User: The target is the type II toxin-antitoxin system antitoxin, TscA family, from Mammaliicoccus lentus, possibly just one domain.

Target sequence: MDKHLKMKVSRVTEHLDKVVTNIEDCRTHYNIVTELGVTTEQYLEKVIQYISTSLRNVYFELEHESDDYQVINEVLKVLGTSLENKKESYQVTVLDVDGQHDEIESREQFLCGILEWAFNYIIENIDLEDYTECTS

Starting minibinder: MEKSKRVELMVRSATRMYNELKAKGRLSKELEEKFLEAMRLYEEEGPSSEEVKEVFKELIPLLHFAKGGPSKELQEMLA

Model: All structures and binding outcomes here are computed, not measured.

User: Tighter or looser binding after mutating the binder's arginine 26 to lysine?

Model: Neither, really, by prediction. In this loop, Arg26 touches the target's Val94 and forms a salt bridge with Glu103. Lysine keeps that bridge and trades Val94 for a bridge to Asp96, so either positive residue seems suitable. The starting sequence remains the working design.

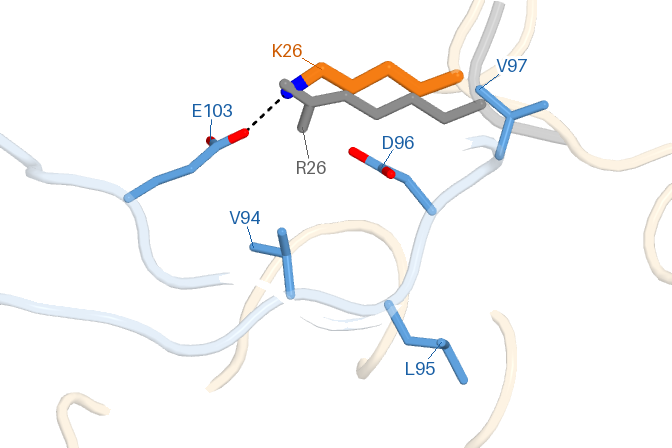
Arginine 26 to lysine near Val94, Asp96 and Glu103, with old side chains gray, new ones orange and target residues blue. These views use one predicted model apiece and draw its polar contacts as dashes; only those that persist from model to model count as bonds in the text.

User: Better, worse or tie: arginine 12 to phenylalanine with serine 13 to glutamate?

Model: Worse, as predicted, with no reliable placement. In helix 1, Arg12 pairs with the target's Asp17, while Ser13 rests against Phe119 and hydrogen-bonds to Asn120. Losing the charge pair or crowding serine's spot could be responsible.

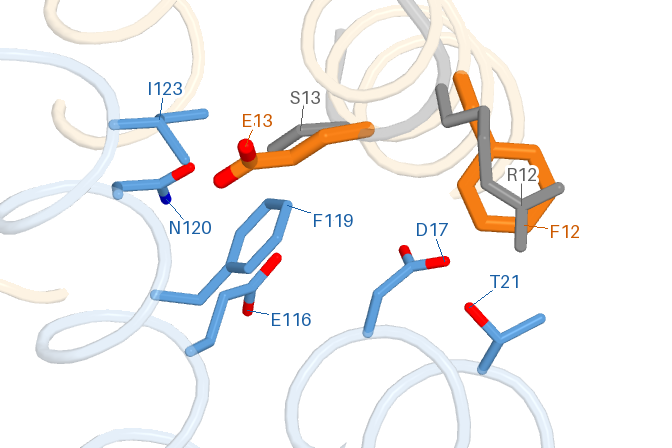
Arginine 12 to phenylalanine and serine 13 to glutamate, overlaid on the earlier pose, near Asp17, Phe119 and Asn120.

User: Is arginine 16 to tyrosine with glutamate 73 to lysine bad news?

Model: Yes, predicted binding suffers, and the pose is uncertain. Arg16 in helix 1 bridges the target's Asp17 and Glu116; Glu73 in helix 4 pairs with its Lys87. Both mutations remove a complementary charge, so either could hurt.

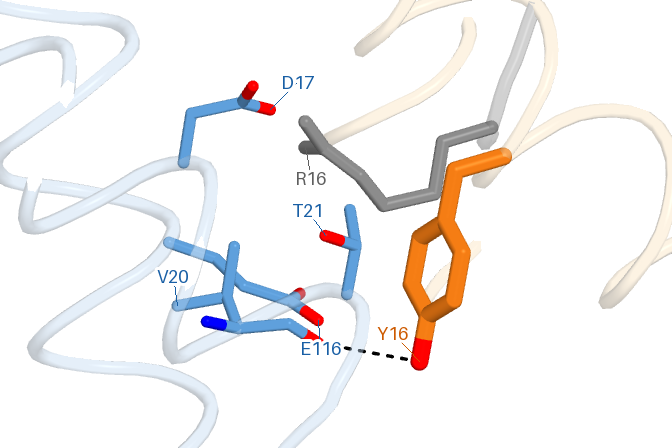
Arginine 16 to tyrosine near Asp17, Val20, Thr21 and Glu116.

User: Tighter or looser with phenylalanine 65 to proline?

Model: Looser, in the prediction, with no dependable pose. Phe65 only grazes the target's Gln100, so the likelier problem is proline disrupting the binder's helix 3.

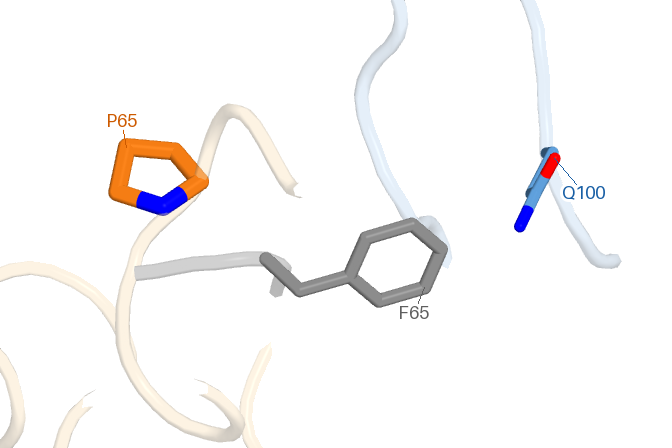
Phenylalanine 65 to proline, overlaid on the earlier pose, near Gln100.

User: How would you tag glutamate 2 to lysine with leucine 78 to arginine?

Model: Better, computationally, and this becomes the working design. Leu78 in helix 4 touches the target's Val78; arginine keeps that, reaches Trp117 and pairs with Glu74. Position 2 has no stable contact either way, though its charge reversal might suit this acidic target. Neither mutation earns sole credit.

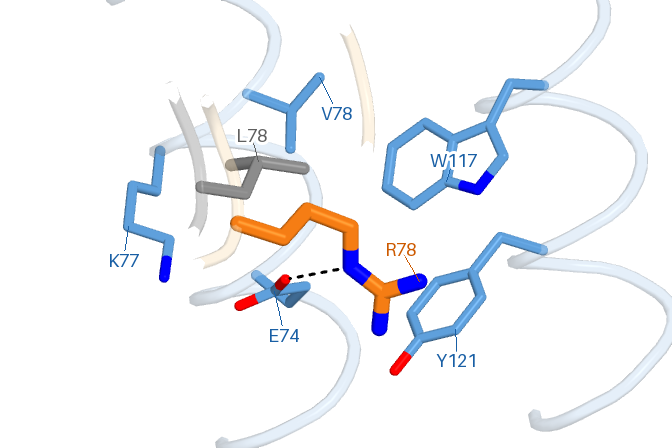
Leucine 78 to arginine near the target's Glu74, Val78 and Trp117.

User: Does lysine 2 to tyrosine with lysine 5 to serine hurt?

Model: Yes, modelled binding drops. Lys5 in helix 1 forms a salt bridge with the target's Glu14, whereas serine only brushes Asp130. Position 2 still finds no lasting partner. Losing positive charge near acidic residues is a plausible cause.

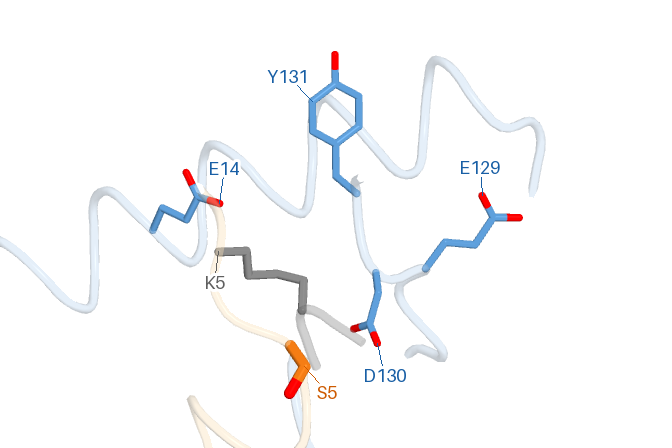
Lysine 5 to serine near Glu14 and Asp130.

User: Tighter or looser after arginine 6 to phenylalanine and leucine 9 to valine?

Model: Looser, by prediction. In helix 1, Arg6 hydrogen-bonds to the target's backbone at Ile123, Glu124 and Ile126 and pairs with Asp127. Phenylalanine offers only packing, against Ile123 and Leu128. Shortening Leu9 also loses the target's Thr13 and Ile123, so both mutations may contribute.

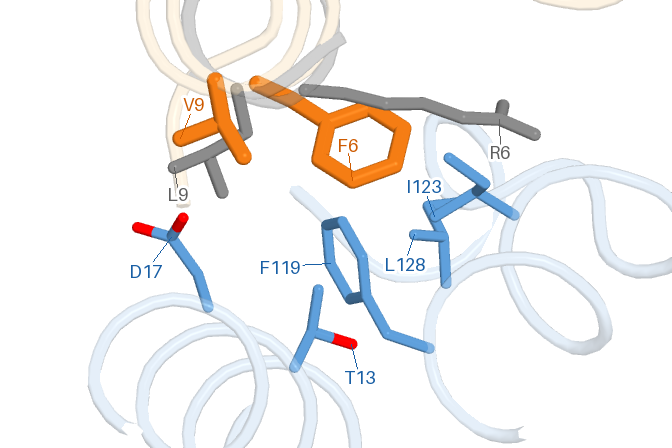
Arginine 6 to phenylalanine and leucine 9 to valine, with the old binder overlaid on the new pose, near Phe119, Ile123 and Leu128.

User: Better, worse or tie for arginine 78 to lysine?

Model: A predicted tie, so arginine stays. Lysine still touches the target's Glu74 but loses the salt bridge and the packing on Val78 and Trp117. Those contacts may be dispensable, or offset by the binder's Phe65 meeting Thr93 and Gln100.

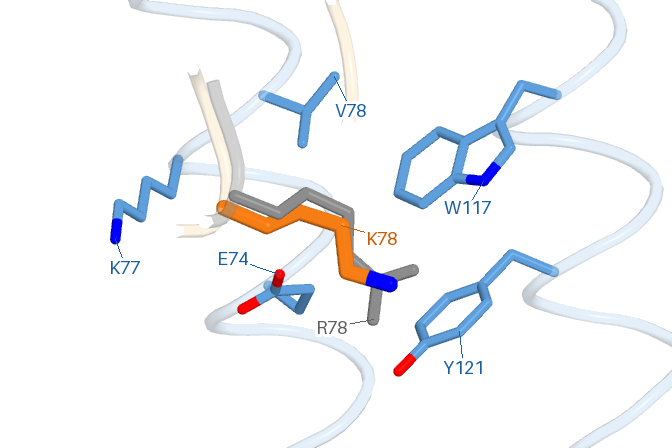
Arginine 78 to lysine near the target's Glu74, Val78 and Trp117.

User: Is arginine 12 to tyrosine, alone, bad news?

Model: Yes, predicted binding suffers badly, and the pose becomes unreliable. Tyrosine cannot replace the salt bridge to the target's Asp17. Together with the phenylalanine mutant, this suggests the site wants positive charge rather than a ring.

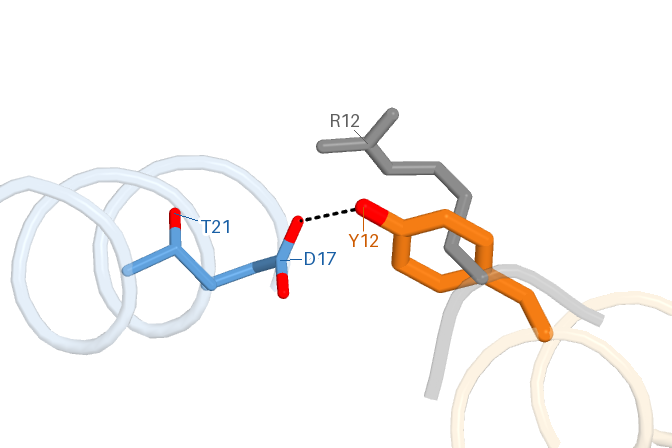
Arginine 12 to tyrosine near Asp17 and Thr21.

User: Tighter or looser with isoleucine 60 to arginine and proline 61 to lysine?

Model: Looser, as modelled. Ile60 in helix 3 lies against the target's Asn120 and Glu124, and arginine adds a hydrogen bond and a salt bridge there. But Lys61 loses proline's contact with Glu124, and the binder's Arg6 lets go of Ile126 and Asp127. The losses may outweigh the gains.

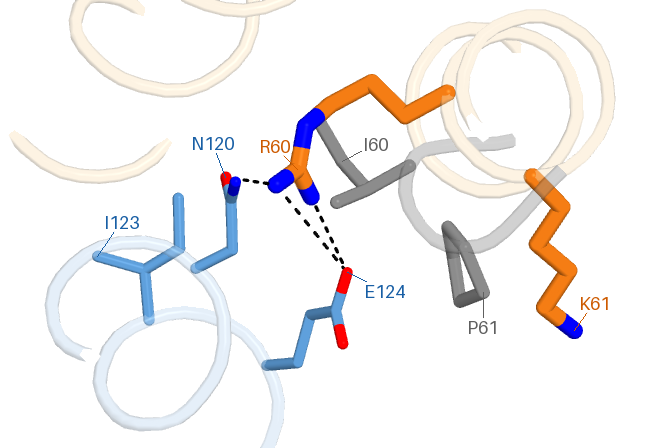
Isoleucine 60 to arginine and proline 61 to lysine near Asn120, Ile123 and Glu124.

User: What tag does lysine 5 to arginine get?

Model: Tie, by prediction, so lysine stays. Arginine keeps the bridge to the target's Glu14 and also reaches Ser10, Tyr131 and the Glu129 backbone. The shared positive charge appears to matter more than the extra reach.

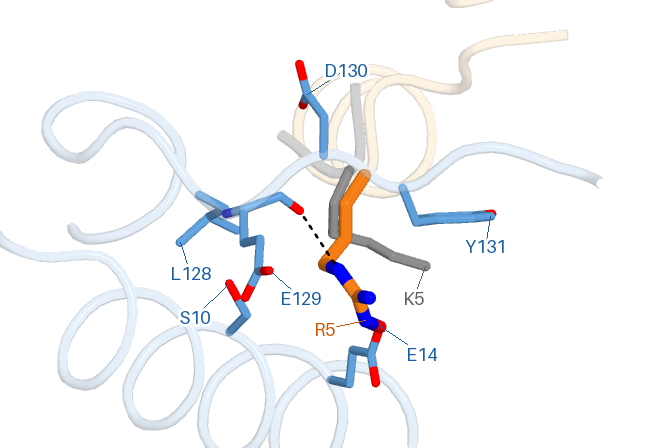
Lysine 5 to arginine near Ser10, Glu14, Glu129 and Tyr131.

User: Does binding suffer from leucine 21 to alanine with glycine 68 to arginine?

Model: No, predicted binding rises, and this becomes the working design. Gly68 in helix 3 skims the target's Thr93 and Val94; arginine pairs with Glu105 and lies against Gly113. The binder's Pro70 also gains a backbone hydrogen bond with Thr93. Position 21 in helix 1 has no stable contact either way, but an indirect contribution remains possible.

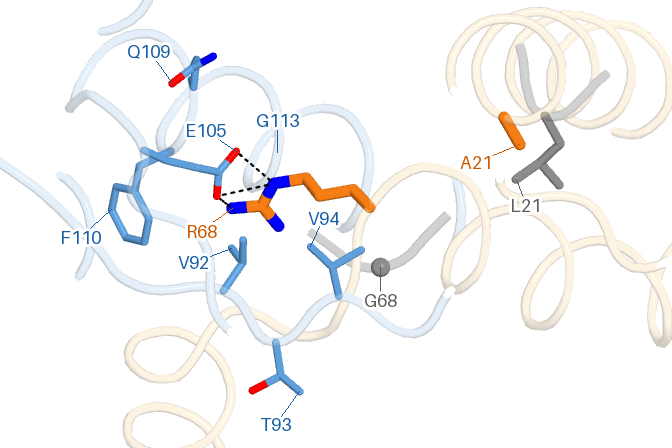
Glycine 68 to arginine and leucine 21 to alanine, with the target's Thr93, Glu105 and Gly113.

User: Tighter or looser after lysine 57 to arginine and phenylalanine 65 to isoleucine?

Model: Looser, computationally. In helix 3, Arg57 turns lysine's faint contact with the target's Glu124 into a backbone hydrogen bond. But Ile65 hardly reaches Leu95, where phenylalanine sits, and the binder's Lys72 loses its bridge to Asp102. Those losses may dominate.

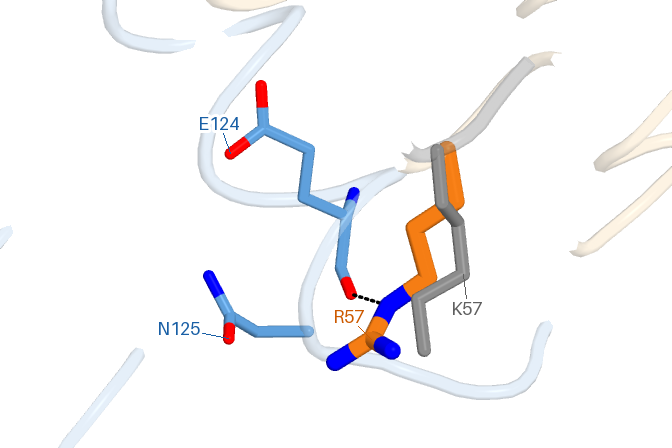
Lysine 57 to arginine near Glu124 and Asn125.

User: Better, worse or tie: arginine 68 to proline?

Model: Much worse, by prediction. Proline touches the target's Val94 but gives up Glu105 and Gly113, and the binder's Pro70 loses its backbone bond to Thr93. Beyond removing a charge, proline probably distorts the end of helix 3.

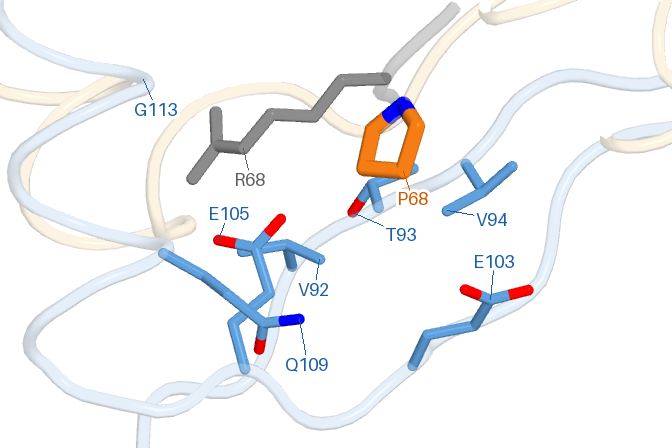
Arginine 68 to proline near Thr93, Val94, Glu105 and Gly113.

User: Is proline 70 to valine bad news?

Model: No, predicted binding rises sharply, making this the working design. This loop position keeps its backbone bond to the target's Thr93 while losing its packing there. The binder's Arg68 switches from Glu105 to Glu116 and touches Cys112, and its Glu73 hydrogen-bonds to Asn85. Valine may let the loop settle better, though its own contacts don't explain the gain.

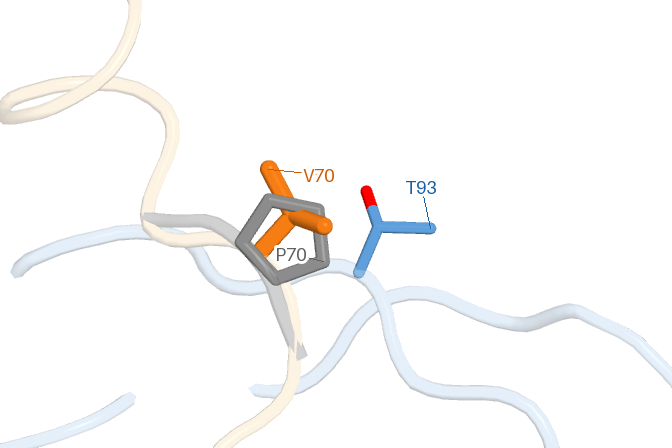
Proline 70 to valine near Thr93.

User: Tighter or looser with histidine 64 to phenylalanine?

Model: Tighter, as modelled, so it is kept. His64 in helix 3 makes only glancing contacts, whereas phenylalanine nestles against the target's Glu116 and Trp117. A larger, less polar ring probably suits the tryptophan's surface.

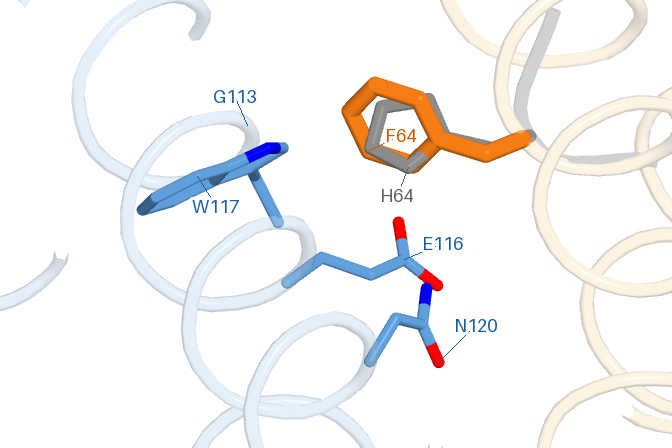
Histidine 64 to phenylalanine near Gly113, Glu116, Trp117 and Asn120.

User: Which design is best overall, and what does this target want?

Model: That last mutant, predicted to bind far better than the start, with a confidently modelled interface. It carries Lys2, Ala21, Phe64, Arg68, Val70 and Arg78.

Final sequence: MKKSKRVELMVRSATRMYNEAKAKGRLSKELEEKFLEAMRLYEEEGPSSEEVKEVFKELIPLLFFAKRGVSKELQEMRA

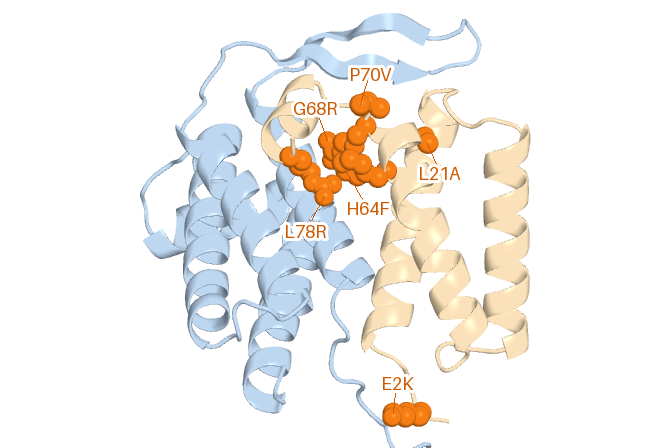
The final complex, with the target pale blue, the binder pale orange and side chains changed from the start as orange spheres.

The predictions favor positive binder residues facing the target's acids: Lys5 at Glu14, Arg6 at Asp127, Arg12 and Arg16 at Asp17, and Arg68 at Glu116. Arginine and lysine serve about equally at binder positions 5, 26 and 78, while Glu73 supplies a negative partner for the target's Lys87.

They also favor nonpolar packing, with the binder's Leu9 against Phe119 and Ile123 and its Phe64 against Trp117, plus valine at position 70, whose backbone bonds to the target's Thr93. They disfavor proline at binder positions 65, 68 and 70 and aromatic replacements for helix 1's arginines, though only Arg12 is changed alone. Extra contacts by themselves do not guarantee better predicted binding.